# Fitting a helical minibinder to ribosomal protein bS16

How does a small binder cover a patch of nonpolar side chains when that patch is ringed by charges, most of them positive? That was the problem posed by this site on the small ribosomal subunit protein bS16 from Francisella tularensis subsp. tularensis.

The target sequence: MVVIRMARGGAKKRPFYRIVVADKRSPRDGRFIEKLGFFNPLAKGGEERLKLDVAKAEAWLAKGAQPSDRVASLIKEAKKAA

The starting minibinder, 70 residues long, faced it with two helices: HDHEEDIEDAIEDIRLIIEGMIRRIREVLREAAKKGKLGSAKVIEKIRSIIRIYILVIISVIEDLIERAQ

The two are predicted to dock like this:
Amino acid sequence: MVVIRMARGGAKKRPFYRIVVADKRSPRDGRFIEKLGFFNPLAKGGEERLKLDVAKAEAWLAKGAQPSDRVASLIKEAKKAA
Amino acid sequence: HDHEEDIEDAIEDIRLIIEGMIRRIREVLREAAKKGKLGSAKVIEKIRSIIRIYILVIISVIEDLIERAQ
Repeated sequence: MVVIRMARGGAKKRPFYRIVVADKRSPRDGRFIEKLGFFNPLAKGGEERLKLDVAKAEAWLAKGAQPSDRVASLIKEAKKAA
Repeated sequence: HDHEEDIEDAIEDIRLIIEGMIRRIREVLREAAKKGKLGSAKVIEKIRSIIRIYILVIISVIEDLIERAQ
């Protein structure tokens, strides 16, 4: 089953989140099929805080990928900002 | 066995996310004040959007912690 979920990257005390397409059986912070974007809670000044390729996300949803509830809401928010 | 280290790591992540949210809200409010737009509907909606996004991420951190504990 293909899912779209948030995966923690970064280091200790440096949280950084990737939004990824992955197989459900894969570890959340492991292998993934495709990176759709990121959320950087530590972004400052002009640094991009949220980046999400909405077109790619919607293409995966059309193929039957299952987003987590948080990712589904995040995609909705990203569409508003577009 | 207990998951104390995982809980502490998640709490630290949440603290840092909240600090980032506050920093972003401060930036938006300061910019709006410079433009004389404090209290405008656009500024309020921007702050609501910031809060929604940051809360979604915080909830995801908590859900991941709970999933690992199972």

Nothing here was measured: the structures were predicted, and every effect on binding was judged from a model's assessment of the interface. Each candidate was compared with its parent sequence, the best design up to that point.

## 1. Glu5Trp

Glu5Trp, early in the binder's first helix, ranked slightly worse. The glutamate had formed a salt bridge with target Lys12, whereas tryptophan lay against target Arg8. Binder Asp2 took over the bridge to Lys12, which may have softened the loss. The parent sequence stayed.

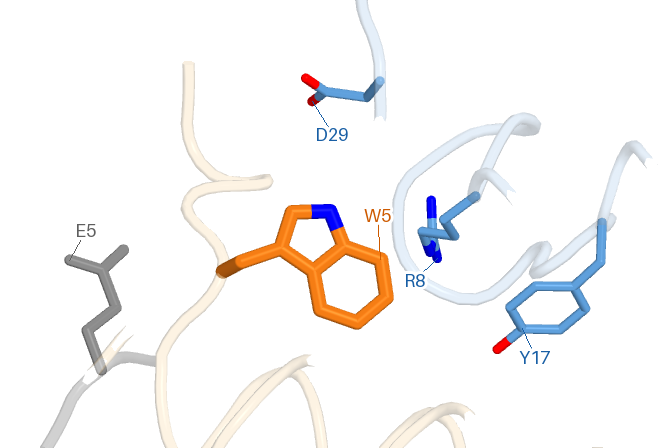
Glu5Trp near target Arg8, Tyr17 and Asp29, with the old binder laid onto the new pose, the old side chain gray, the new one orange and target residues blue. Each close-up shows one of several predicted models, with close polar atoms joined by dashes; the discussion ignores those that don't recur across predictions.

## 2. Ile53Lys/Ile59Glu

In the second helix, Ile53Lys/Ile59Glu was predicted to be severely damaging and was dropped. Ile53 had nestled against target Phe39, Leu74 and Glu77; lysine left all three for target Leu50. Glu59 kept contact with target Arg70 and added a salt bridge. Putting a charge into the largely nonpolar seat of Ile53 was a plausible cause, although the two substitutions arrived together.

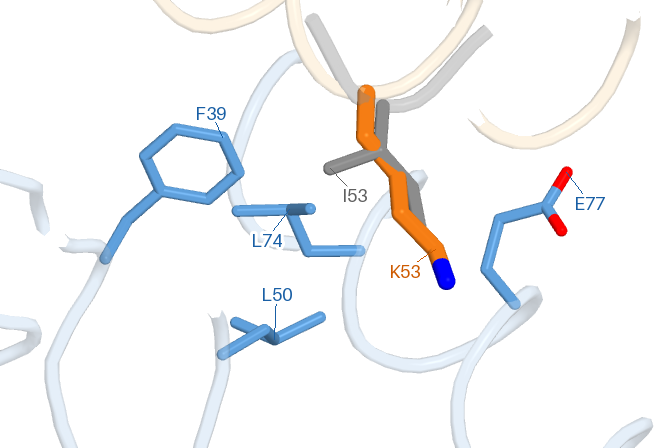
Ile53Lys with target Phe39, Leu50, Leu74 and Glu77.

## 3. Val61Phe

Val61Phe, further along that helix, ranked far worse and was discarded. Both side chains touched target Tyr17, but contacts elsewhere rearranged: binder Ile53 traded target Leu74 for Leu50, and binder Glu63 lost its packing against target Arg70. The ring was perhaps too bulky for a space that valine fitted.

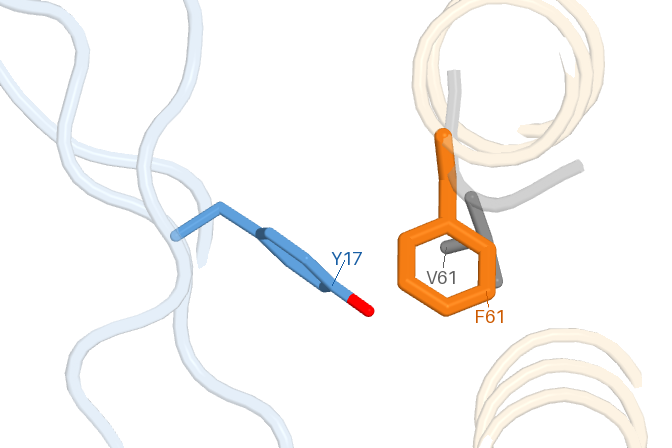
Val61Phe beside target Tyr17.

## 4. Tyr54Phe/Glu67Trp

The second-helix pair Tyr54Phe/Glu67Trp was predicted to be tolerated, without displacing the parent sequence. Phe54 still rested on target Phe39, Pro41 and Arg49, but had no hydroxyl for the hydrogen bond to Arg49. Trp67 exchanged a salt bridge with target Arg28 for packing against Pro27 and Arg28. The new packing may have offset the lost polar contacts.

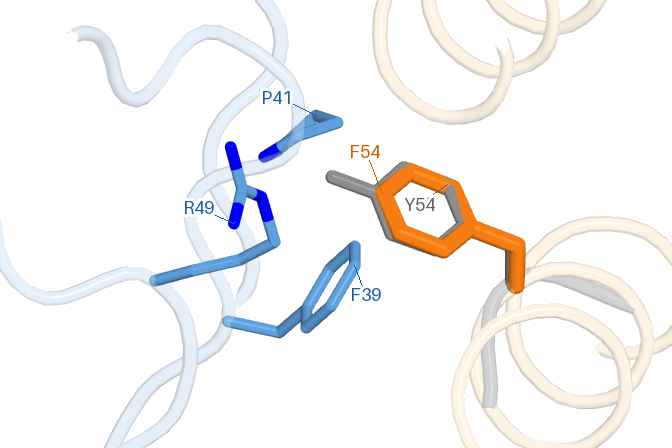
Tyr54Phe among target Phe39, Pro41 and Arg49.

## 5. Asp13Met

Asp13Met, in the first helix, was predicted to diminish binding sharply and was not kept. Aspartate had paired with target Arg8. Methionine, being neutral, could form no such bridge and lay against target Lys13 and Pro15. The pose shifted, with binder Leu16 leaving those two residues and binder Ile17 leaving target Tyr17, suggesting that the bridge had held this helix in register.

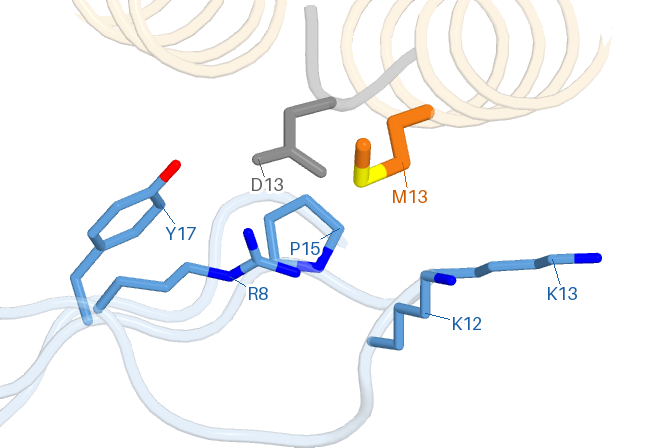
Asp13Met with target Arg8, Lys12, Lys13, Pro15 and Tyr17.

## 6. Ser60Asp

Ser60Asp, in the second helix, was predicted to be advantageous and entered the parent sequence. Aspartate preserved serine's contacts with target Met6 and Arg70 while adding a salt bridge to target Arg28. A short acidic side chain apparently suited this arginine-lined spot, supplying a complementary charge with little extra bulk.

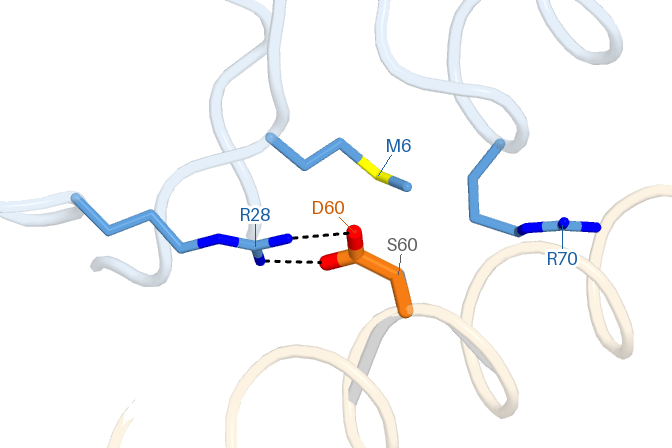
Ser60Asp with target Met6, Arg28 and Arg70.

## 7. Arg52Tyr

Arg52Tyr, earlier in the same helix, ranked slightly better and was carried forward. Arginine had bridged to target Glu77, but also sat near the like charge of target Lys80. Tyrosine kept the packing on Glu77, while binder Arg48 inherited both the bridge and the awkward neighbor. Because the repulsion merely moved, the contacts did not clearly explain the gain.

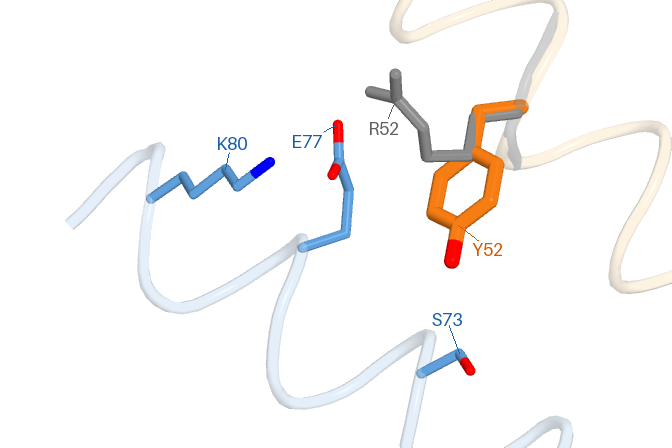
Arg52Tyr facing target Ser73, Glu77 and Lys80.

## 8. Arg24Gln

Back in the first helix, Arg24Gln was predicted to be damaging and was set aside. Arginine had leaned on target Arg49 despite their like charges. Glutamine instead hydrogen-bonded to Arg49 and to the backbone of target Ala43. Why was that not enough? The packing at position 24 disappeared, as did binder Tyr54's hydrogen bond to Arg49, and these losses may have outweighed the new bonds.

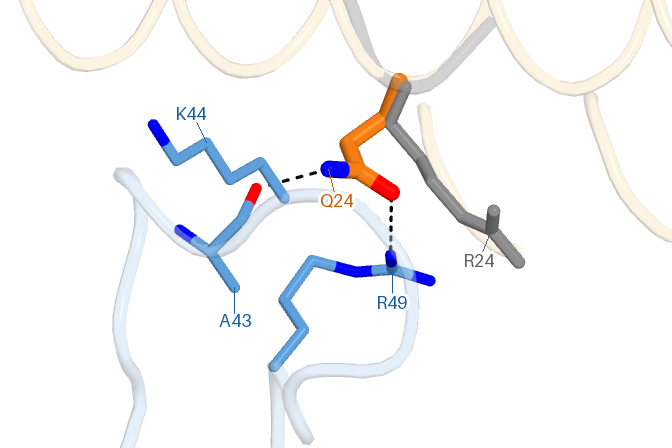
Arg24Gln near target Ala43, Lys44 and Arg49.

## 9. Gly20Met

The candidate carrying Gly20Met ranked far worse and went no further. This first-helix glycine had only grazed target Pro41, yet with methionine the binder could not be placed reliably. That left no new contacts to interpret, but the absence of a side chain may have been what let the helix approach closely.

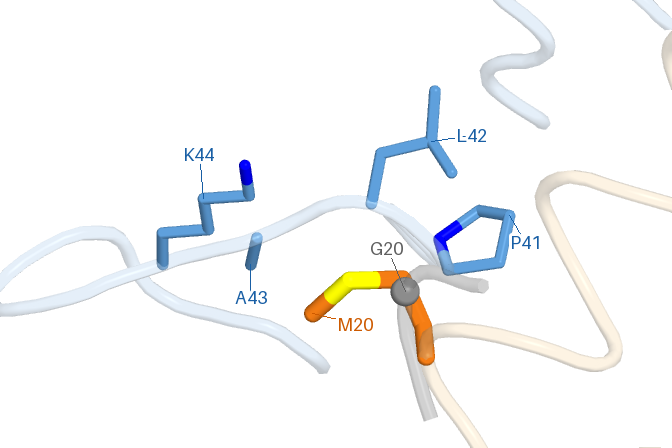
Gly20Met with target Pro41, Leu42, Ala43 and Lys44.

## 10. Arg23Met

One turn along, Arg23Met left the ranking essentially unchanged, so the parent sequence stood. Arginine had only brushed target Leu42, and methionine found no lasting partner, as one might expect at the edge of an interface.

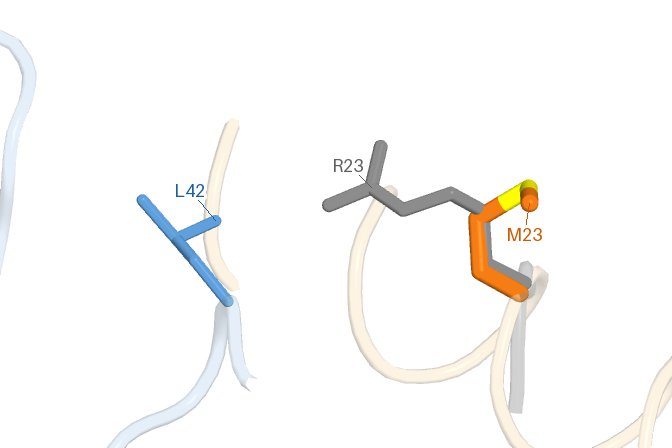
Arg23Met near target Leu42.

## 11. Arg24Tyr/Tyr52Arg

Arg24Tyr/Tyr52Arg, with one substitution in each helix, ranked level with the parent sequence and was not adopted. Tyr24 retained the packing on target Arg49 without the charge repulsion. Restored Arg52 reclaimed the bridge to target Glu77 from binder Arg48, again close to target Lys80. Since this reversed a slight gain, a small benefit from Tyr24 could have been masked.

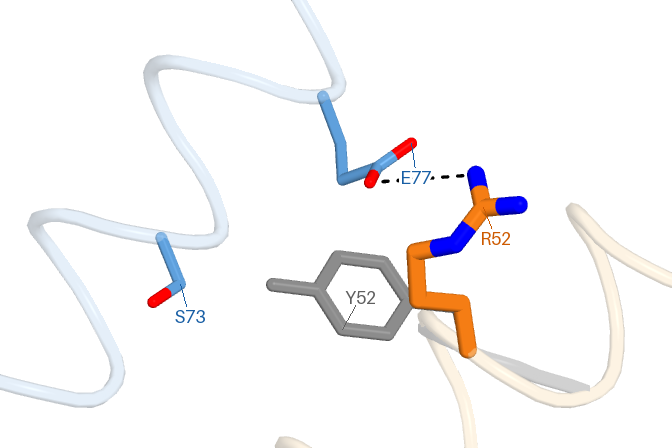
Tyr52Arg facing target Ser73 and Glu77.

## 12. Glu12Asp/Leu16Phe

Glu12Asp/Leu16Phe, both in the first helix, was predicted to diminish binding and was rejected. Either acid at position 12 scarcely reached target Lys13. Phe16 kept leucine's contacts with target Lys13 and Pro15 and added Leu42. These contacts did not explain the decline, and neither substitution could be blamed alone.

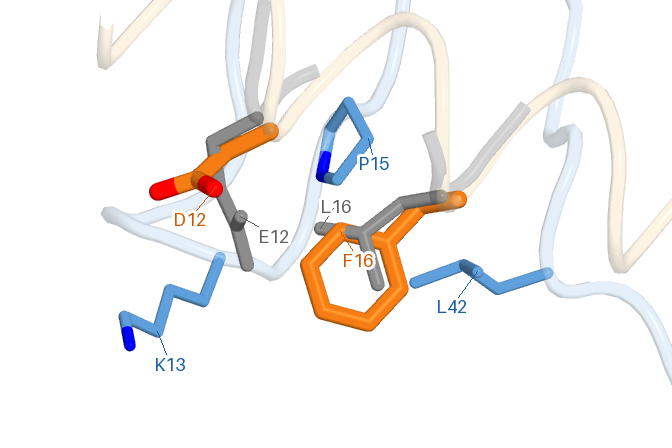
Glu12Asp/Leu16Phe with target Lys13, Pro15 and Leu42.

## 13. Ile17Leu/Arg24Tyr

Another first-helix pair, Ile17Leu/Arg24Tyr, was predicted to boost binding slightly, and this candidate became the parent sequence. Leu17 stayed on target Pro41 but gave up isoleucine's contact with target Tyr17. Tyr24 again offered target Arg49 an uncharged surface. Removing repulsion while keeping the packing that glutamine had lost would fit all the results at position 24, though neither substitution was tested alone.

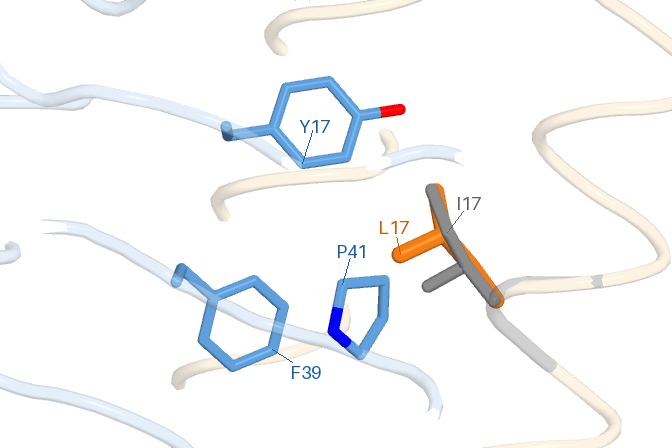
Ile17Leu with target Tyr17, Phe39 and Pro41.

## 14. Ile59Glu

On its own, the second-helix substitution Ile59Glu ranked worse, so isoleucine remained. Glutamate still lay along target Arg70, this time without a salt bridge, and binder Arg48 and Ser49 lost their polar links to target Glu77. The position seemed to favor nonpolar contact with the arginine's hydrocarbon stem. The steeper fall of candidate 2, from a different parent, suggested that Ile53Lys had done additional harm.

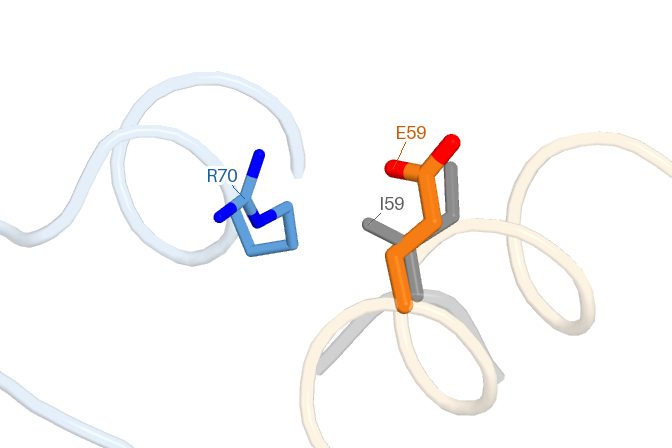
Ile59Glu beside target Arg70.

## 15. Ile59Leu

At the same position, Ile59Leu was predicted to be tolerated, leaving the parent sequence in place. Leucine lay against target Arg70 as isoleucine had, which suggested that nonpolar character mattered more here than branching.

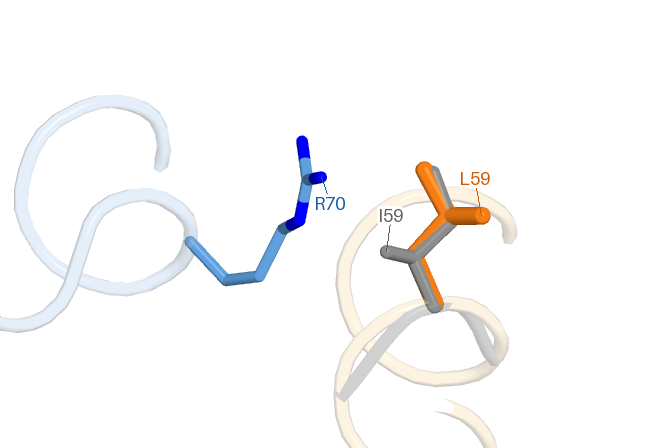
Ile59Leu beside target Arg70.

## 16. Asp6Tyr/Glu12Asn

Asp6Tyr/Glu12Asn, in the first helix, ranked about the same and was not carried forward. Position 6 had no persistent target contact with either side chain, and Asn12 lost only a marginal touch on target Lys13. Both positions appeared peripheral.

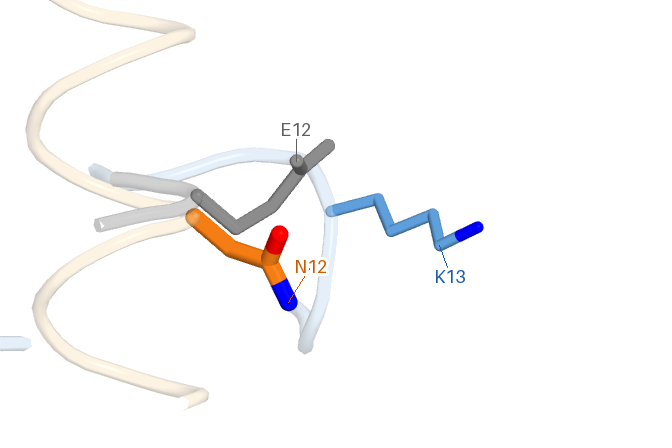
Glu12Asn near target Lys13.

## What the target asked of a binder

The best design overall was candidate 13, which carried Ile17Leu/Arg24Tyr/Arg52Tyr/Ser60Asp. It ranked far better than the start, and its interface was predicted with confidence.

Its sequence: HDHEEDIEDAIEDIRLLIEGMIRYIREVLREAAKKGKLGSAKVIEKIRSIIYIYILVIIDVIEDLIERAQ

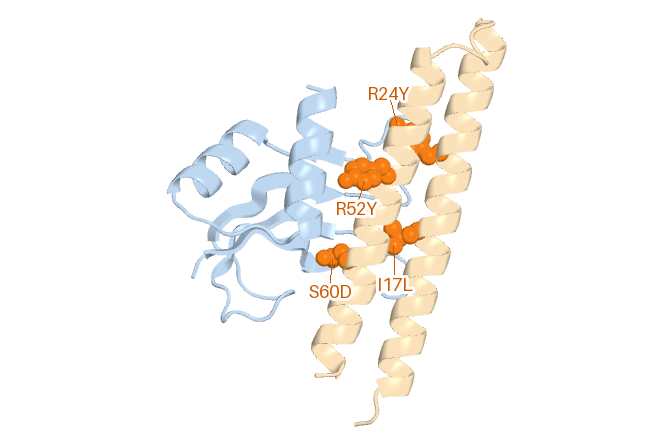
The final complex, with the target pale blue, the binder pale orange and side chains that differ from the start as orange spheres.

The predictions favored a closely fitted nonpolar center, with binder Ile53, Tyr54, Val57 and Val61 spread over target Met6, Tyr17, Phe39, Pro41 and Leu74, and binder Leu16 and Leu17 on the target's loops. Around it they favored well-placed acids: binder Asp13 against target Arg8, and Asp60 joining Asp64 and Glu67 at target Arg28. Other charged target residues were well served by neutral packing, with isoleucine or leucine at binder position 59 against Arg70 and, more tentatively, tyrosines at 24 and 52 against Arg49 and Glu77.

The predictions disfavored extra bulk at binder positions 20 and 61, loss of the acid at 13, glutamine at 24, glutamate at 59 and, probably, lysine at 53.